# Nanobody substitutions at the surface of RsfS

The nanobody studied here covers a strand-rich face of the bacterial ribosomal silencing factor RsfS, together with neighbouring loops and a helical edge. This surface mixes aromatic and aliphatic side chains with acidic ones.

Target sequence: MDTEQLLKTITSVIEDLKGLEVLSINVENKNAFADYMVLCHGTSSAHVKGISDKIGLTLKKEHLLPLGVEGYNEGQWVLMDYDAVIVHIFTESIRDAYQLEDLYKTTVNRDEPCEKSE

Starting nanobody: QVQLVESGGGLVQAGGSLRLSCAASGFIPIGTAMHWYRQAPGKEREWVAAIMSSSARTHYADSVKGRFTISRDNAKNTVYLQMNSLKPEDTAVYYCNVGSILFSPPDDGYWGQGTQVTVSA

Predicted structure:
Amino acid sequence: MDTEQLLKTITSVIEDLKGLEVLSINVENKNAFADYMVLCHGTSSAHVKGISDKIGLTLKKEHLLPLGVEGYNEGQWVLMDYDAVIVHIFTESIRDAYQLEDLYKTTVNRDEPCEKSE
Amino acid sequence: QVQLVESGGGLVQAGGSLRLSCAASGFIPIGTAMHWYRQAPGKEREWVAAIMSSSARTHYADSVKGRFTISRDNAKNTVYLQMNSLKPEDTAVYYCNVGSILFSPPDDGYWGQGTQVTVSA
């Protein structure tokens, strides 16, 4: 499965499960582990886990397992590492607290995370 | 807050091996990577290797690929750099860093104080 197919599959699953404020950020960069970050949030930890479960099941049918998953048990911030795409699924409060999209979008919009760009 | 302490450096002859350790104390955030960097005298700090906090995925600079192996022990909160087939050009201060999987080093991440590796011809 190539990166664009992977991204479309993940975002379609999130949308089907009513994940909120879905955002894909191109982070293609030298020495980066991924090409895209996908962010969304759910209304509860159960919703967050449900989105994570459905992503996992859908991609497993395509014979693709995540290389790593963090935060599933608490369901407050689940990270799923699919190599070219890393998925972040939060509760709204955790998303507001960390504001990862601001970090990803600020002075590094040319995929140079250590340098400013305006 | 994360504090990092590197160890395992020393003097070794070319062709030899060393294992560096980076002990982390405190909380390592979700969505981070552990990196090794090195800085030779009079040169800029260069990236060497990285390992994801979320998985066992690793990346290496071309100059060390096949000779160096990064690994981690989550129970000890420690990252390792196994350095084999060492060359004099590997001589540097080696630094451990906790940073975002998005940010190119050197950024304002958490850094250790470094450990010296000297490879004699």

All structures and binding effects are model predictions rather than experimental findings. Residues are numbered sequentially along each chain, not by an antibody scheme. Each candidate is made from, and compared with, the best design so far.

## 1. Met52→Trp

Binder Met52, in CDR2, packs against target Phe33 and Ile86. Following Met52→Trp, the binder is predicted to bind more weakly, and methionine stays. No reliable pose emerges, possibly because the rigid indole is too bulky for this space.

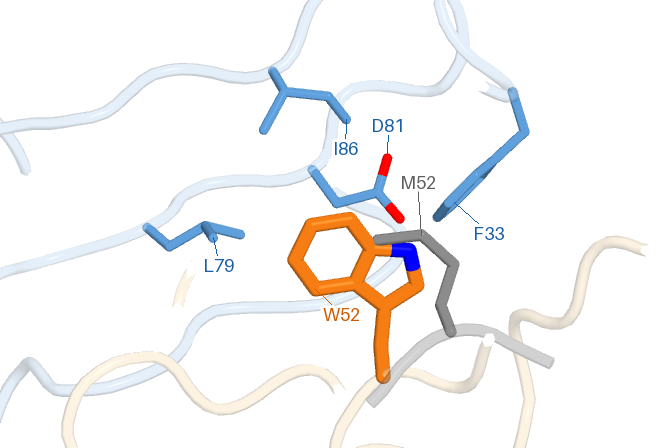
Met52→Trp near target Phe33 and Ile86, with the old side chain gray, the new one orange and target residues blue. Here and below, any dashes link polar atoms that lie close in one sampled model; the text goes by what most predictions agree on, which may be fewer bonds.

## 2. Asp108→Tyr

Binder Asp108, in CDR3, has no steady target contact. In the modelled complex, the Asp108→Tyr variant binds more favorably and is carried forward.

Tyrosine makes no steady contact either, but the pose shifts. The backbones of binder Gly31 and Ser54 gain hydrogen bonds to target Glu70, while packing on target Phe33 and Val27 is reduced. The benefit appears indirect.

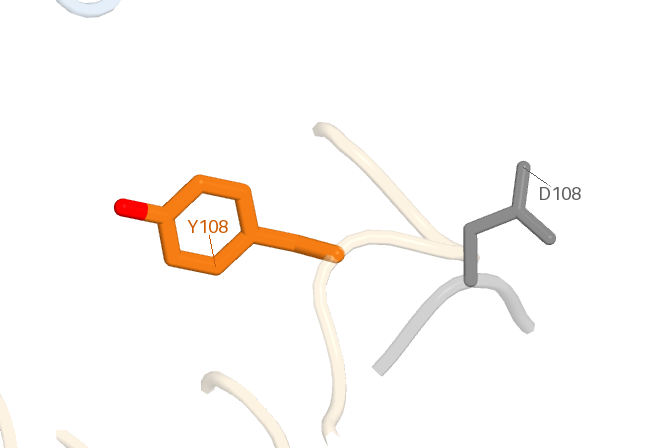
Asp108→Tyr, with the old binder laid onto the new pose and no target residue close enough to draw.

## 3. Ile101→Val

Binder Ile101, in CDR3, packs against target Phe33, Ile86 and His88, and its backbone hydrogen-bonds to target Asn31. The binder bearing Ile101→Val is predicted to engage less tightly, so isoleucine remains. The pose becomes uncertain; valine, one carbon smaller, may underfill this largely nonpolar site.

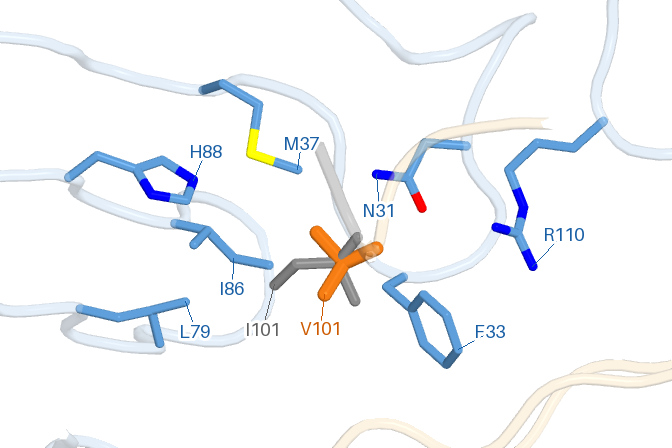
Ile101→Val among target Asn31, Phe33, Ile86 and His88.

## 4. Ala50→Leu/Ser100→Thr

Binder Ala50, in CDR2, rests on target Phe33, whereas Ser100, in CDR3, has no steady partner. Enlarging both gives a worse predicted binder, which is discarded. No dependable pose is found. Leucine might crowd target Phe33, but the two effects cannot be separated.

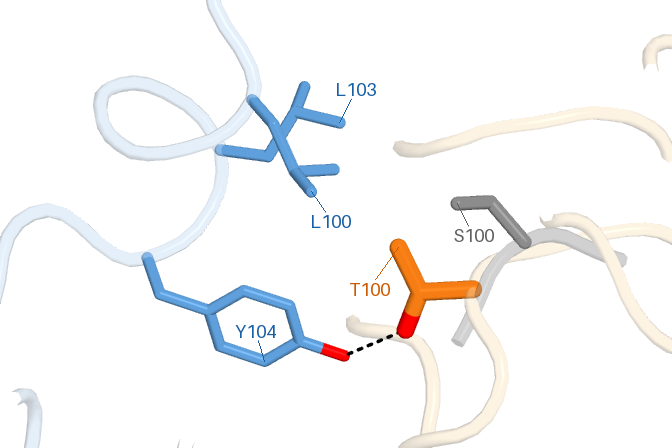
Ser100→Thr near target Leu100, Leu103 and Tyr104.

## 5. Met52→Leu

Binder Met52 still lies against target Phe33 and Ile86. When Met52→Leu is assessed, the variant is computed to bind more strongly and becomes the best design so far.

Leucine touches only target Phe33. Binder Ser53 gains a hydrogen bond to target Glu70, and Ser54 trades its backbone bond to that residue for a bond to target Asp81. A compact, branched hydrophobe may seat CDR2 better beside these acids.

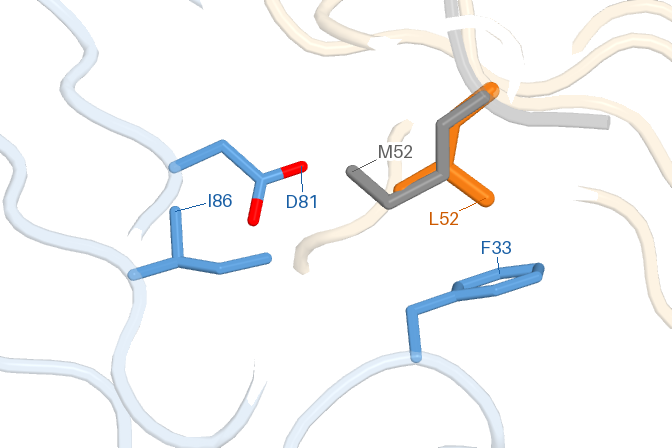
Met52→Leu beside target Phe33, Asp81 and Ile86.

## 6. Ser53→Thr/Ser54→Ala

In CDR2, binder Ser53 hydrogen-bonds to target Glu70, while Ser54 packs on Glu70 and bonds to target Asp81. Checked in silico, Ser53→Thr/Ser54→Ala looks like an upgrade, and both substitutions are kept.

Threonine preserves the bond, while alanine retains only the packing. In a shifted pose, binder Leu102 exchanges target Trp77 for Val27 and Tyr104, and binder Arg57 replaces His35 and His59 against target Phe33. The hydroxyl at binder position 54 seems dispensable, though neither substitution earns sole credit.

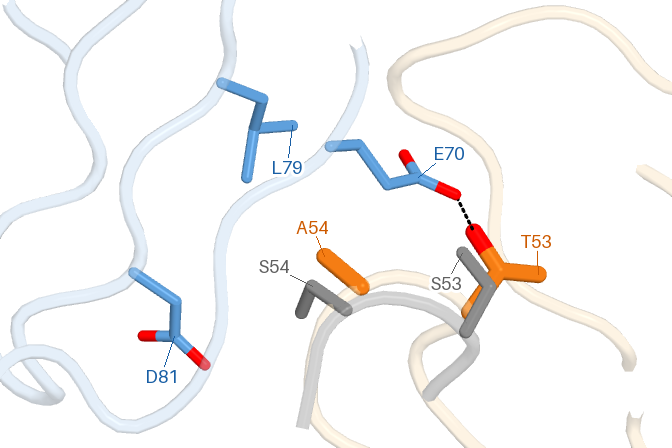
Ser53→Thr/Ser54→Ala near target Glu70, Leu79 and Asp81.

## 7. Ile30→Ser/Leu52→Trp

Binder Ile30, in CDR1, packs on target Glu70 and Trp77, and binder Leu52 on target Phe33. Following Ile30→Ser/Leu52→Trp, predicted binding is far weaker, and the pair is dropped. The model cannot place the binder confidently. Tryptophan was already unfavorable alone, and serine may compound this by removing nonpolar surface.

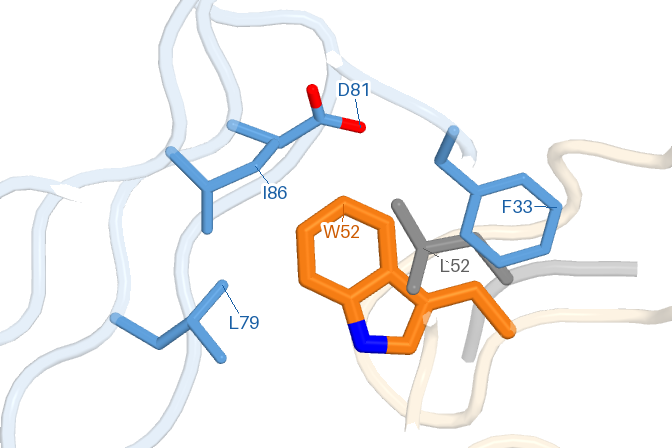
Leu52→Trp near target Phe33, Leu79 and Ile86.

## 8. Ala54→Ser/Ser104→Gly

Binder Ala54 packs on target Glu70; binder Ser104, in CDR3, lacks a steady contact. In the computed complex, the Ala54→Ser/Ser104→Gly variant binds far less favorably and is set aside.

The restored serine packs on target Glu70 without regaining its hydrogen bond, and glycine finds no partner. The pose shifts, with binder His59 gaining packing on target Phe33 and Ser55 losing it on target Asp81. Glycine may loosen CDR3, but the contacts hardly explain so large a loss.

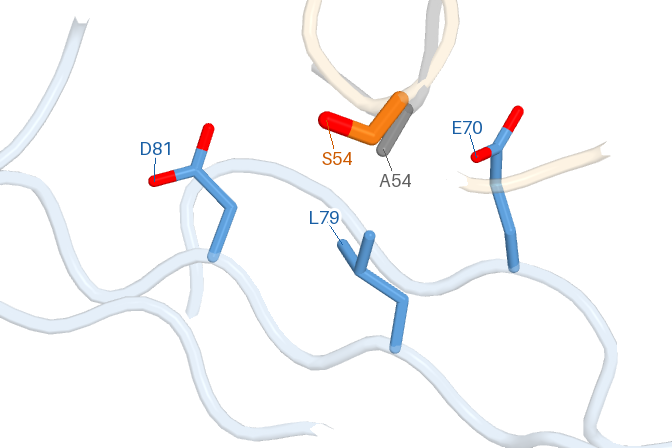
Ala54→Ser near target Glu70, Leu79 and Asp81.

## 9. Ala33→Met

Binder Ala33, in CDR1, only grazes target Phe33. The binder bearing Ala33→Met is expected to engage less tightly, so alanine stays. Methionine and binder His59 now pack on the ring, but binder Phe103 loses contact with it. The longer side chain may simply displace a useful neighbour.

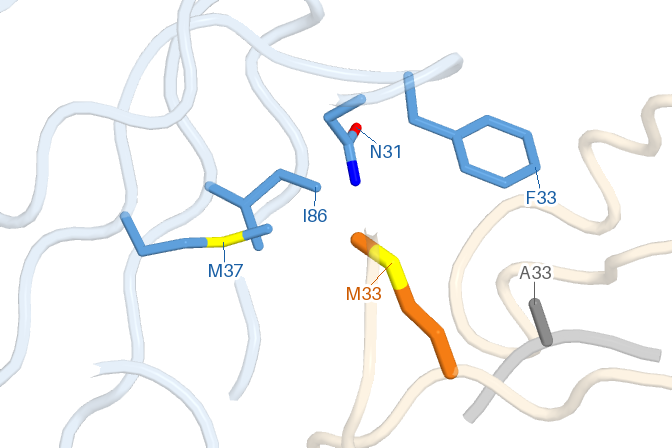
Ala33→Met near target Asn31, Phe33 and Met37.

## 10. Ile51→Val/Ser55→Ala

In CDR2, binder Ile51 brushes target Phe33, while Ser55 packs on target Leu67 and Asp81 and hydrogen-bonds to the latter. Ile51→Val/Ser55→Ala is a worse binder by prediction and is not retained.

Valine remains marginal, and alanine scarcely reaches target Asp81. Binder Arg57 gains packing there, but Thr53 loses its bond to target Glu70. The two lost hydrogen bonds are a plausible cause, although neither substitution is tested alone.

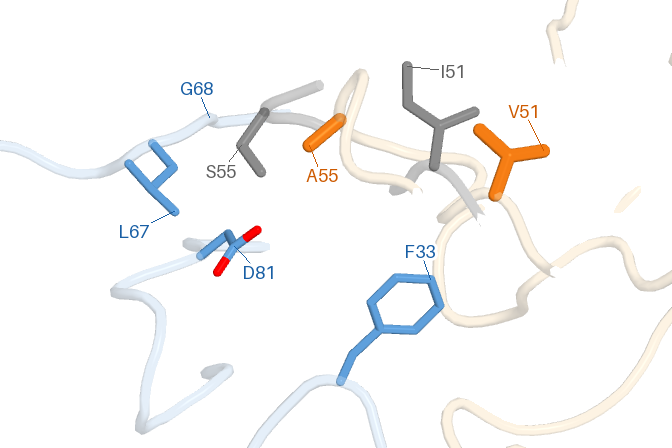
Ile51→Val/Ser55→Ala near target Phe33, Leu67 and Asp81.

## 11. Leu52→Ser/Thr53→Ser

Binder Leu52 packs on target Phe33, and binder Thr53 bonds to target Glu70. With serine at both positions, the variant is predicted to bind far less strongly and is rejected. No convincing pose results. Since serine previously made the bond from position 53, suspicion falls on the loss of leucine's nonpolar surface.

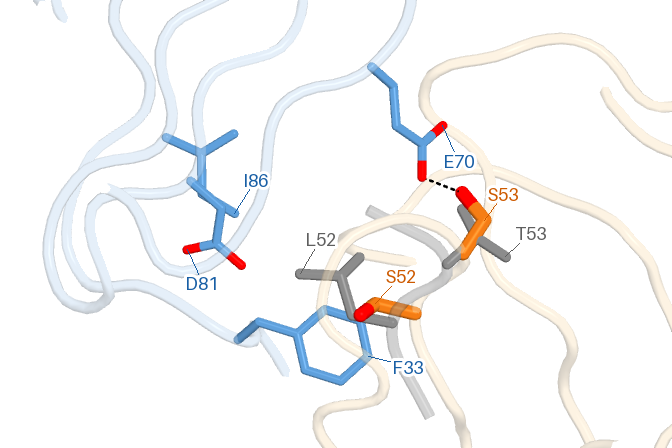
Leu52→Ser/Thr53→Ser near target Phe33, Glu70 and Ile86.

## 12. Leu102→Asn

Binder Leu102, in CDR3, packs against target Val27, Tyr104 and Val108. In silico, Leu102→Asn looks like a major downgrade, so leucine is kept. Asparagine retains only target Tyr104, although binder His59 gains contact with target Phe33. A polar amide probably suits this hydrophobic patch poorly, despite its similar size.

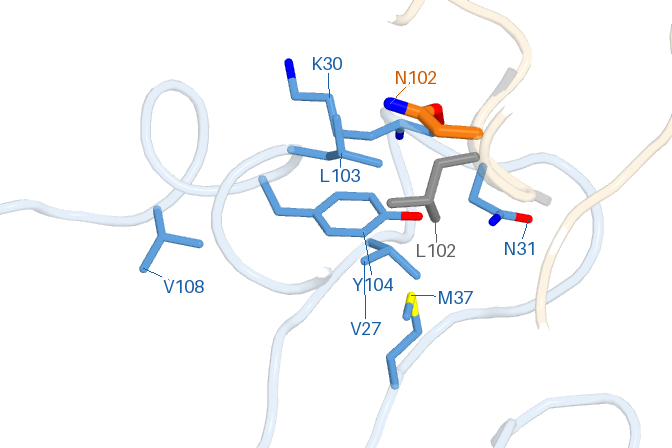
Leu102→Asn among target Val27, Tyr104 and Val108.

## 13. Leu52→Ser/Pro106→Ser

Binder Leu52 contacts target Phe33, whereas Pro106, in CDR3, has no steady partner. Following Leu52→Ser/Pro106→Ser, the binder is computed to bind far more weakly, and neither substitution is kept. The pose is again unresolved with serine at position 52, consistent with a need for a hydrophobe there, though removing proline may also relax CDR3.

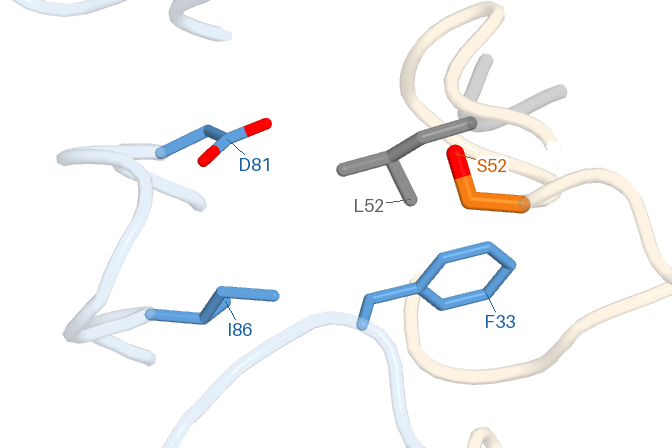
Leu52→Ser near target Phe33, Asp81 and Ile86.

## 14. Ser104→Leu/Gly109→Asp

Neither binder Ser104 nor Gly109, both in CDR3, steadily touches the target. In the modelled complex, the Ser104→Leu/Gly109→Asp variant binds more favorably and becomes the best design so far.

Leucine packs on target Tyr98, while aspartate has no steady partner. As the pose shifts, binder Ile30 reaches target Leu79, Leu102 exchanges target Val27 for Trp77 and His88, and Phe103 leaves target Ala32 and Phe33. The new nonpolar packing is a plausible benefit, but aspartate may contribute by reshaping the loop.

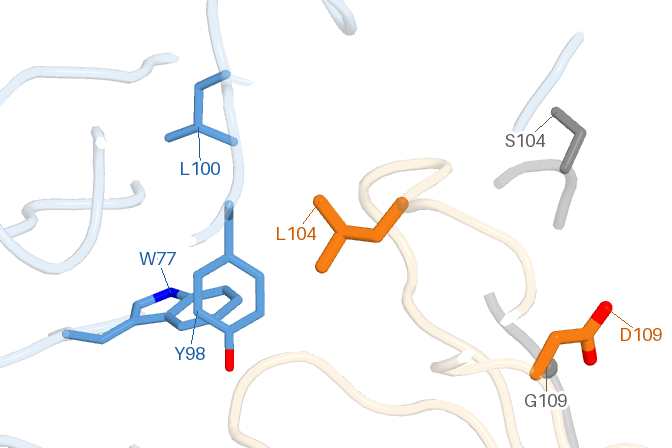
Ser104→Leu/Gly109→Asp near target Trp77, Tyr98 and Leu100, with the old binder laid onto the new pose.

## 15. Ile101→Met/Phe103→Leu

Binder Ile101 packs on target Met37, Ile86 and His88 and bonds through its backbone to target Asn31; binder Phe103 packs on target Lys30 and Asn31. The binder bearing Ile101→Met/Phe103→Leu is predicted to engage far less tightly and is discarded.

Methionine keeps the backbone bond and target Ile86, but trades Met37 and His88 for Leu79. Leucine contacts target Thr107 instead of the loop. Shape, and not hydrophobicity alone, seems to matter at one or both positions.

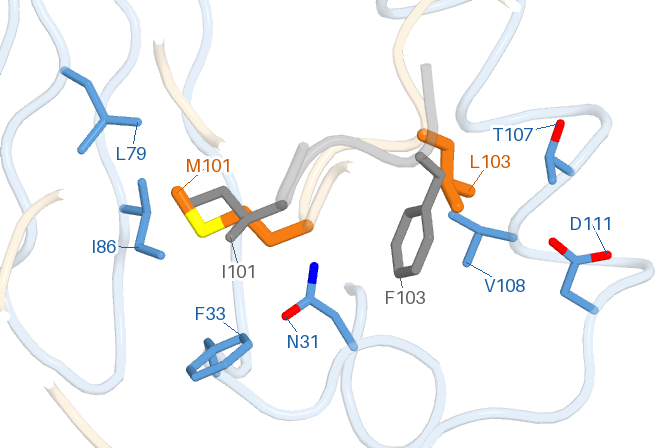
Ile101→Met/Phe103→Leu near target Asn31, Leu79, Ile86 and Thr107.

## 16. Ile30→Pro/Tyr108→Asp

Binder Ile30 packs on target Glu70, Trp77 and Leu79, and binder Tyr108 by now lies against target Tyr98. Ile30→Pro/Tyr108→Asp yields a far worse predicted binder and is not adopted.

Proline keeps target Glu70 and Trp77 but misses Leu79, and aspartate has no steady contact. In the shifted pose, binder Pro29 gains target Trp77 and Tyr98, while contacts of binder Ala33, Leu102 and Phe103 are lost. Reversing an earlier favorable substitution probably contributes, and proline may also distort CDR1.

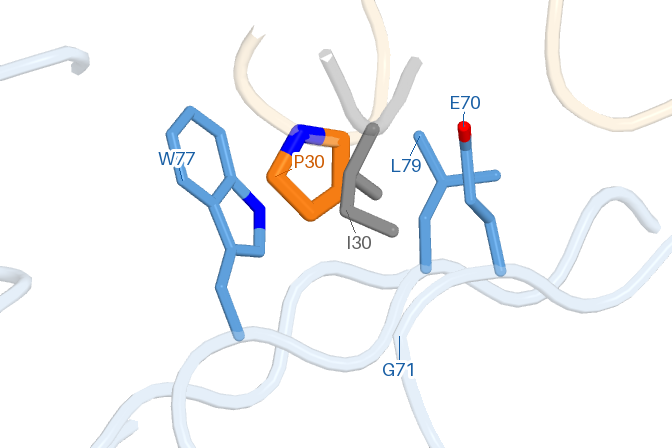
Ile30→Pro near target Glu70, Trp77 and Leu79.

## The resulting design

The overall best is candidate 14, carrying Met52→Leu/Ser53→Thr/Ser54→Ala/Ser104→Leu/Asp108→Tyr/Gly109→Asp. It is predicted to bind far better than the starting nanobody, with moderate confidence in its interface.

Final sequence: QVQLVESGGGLVQAGGSLRLSCAASGFIPIGTAMHWYRQAPGKEREWVAAILTASARTHYADSVKGRFTISRDNAKNTVYLQMNSLKPEDTAVYYCNVGSILFLPPDYDYWGQGTQVTVSA

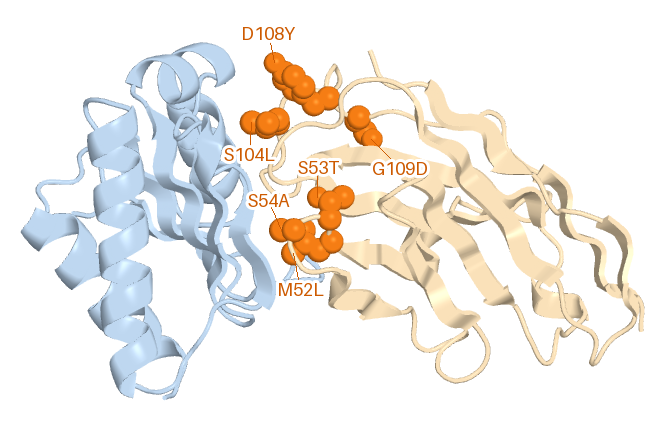
The whole final complex, with the target pale blue, the binder pale orange and side chains that differ from the start as orange spheres.

## What the predictions favor against RsfS

Around target Phe33, the predictions favor small residues at binder positions 33 and 50 and a medium-sized hydrophobe, leucine, at 52. Binder Ile101 and Leu102 cover the patch formed by target Met37, Trp77, Ile86 and His88, with Ile30 alongside and Phe103 on the adjoining loop. Binder Leu104 and Tyr108 extend the packing to target Tyr98.

The acidic residues are met by hydrogen-bond donors and a positive charge: binder Thr53 and the Gly31 backbone at target Glu70, Ser55 at target Asp81, and Arg57 in salt bridges with target Asp81 and Asp83. Alanine suffices at binder position 54.

Single substitutions argue against tryptophan at binder position 52, methionine at 33, valine at 101, asparagine at 102 and aspartate at 108. Paired substitutions, less conclusively, argue against serine at 52, glycine at 104, replacing Ile30 or Phe103, and removing the hydroxyl at 55.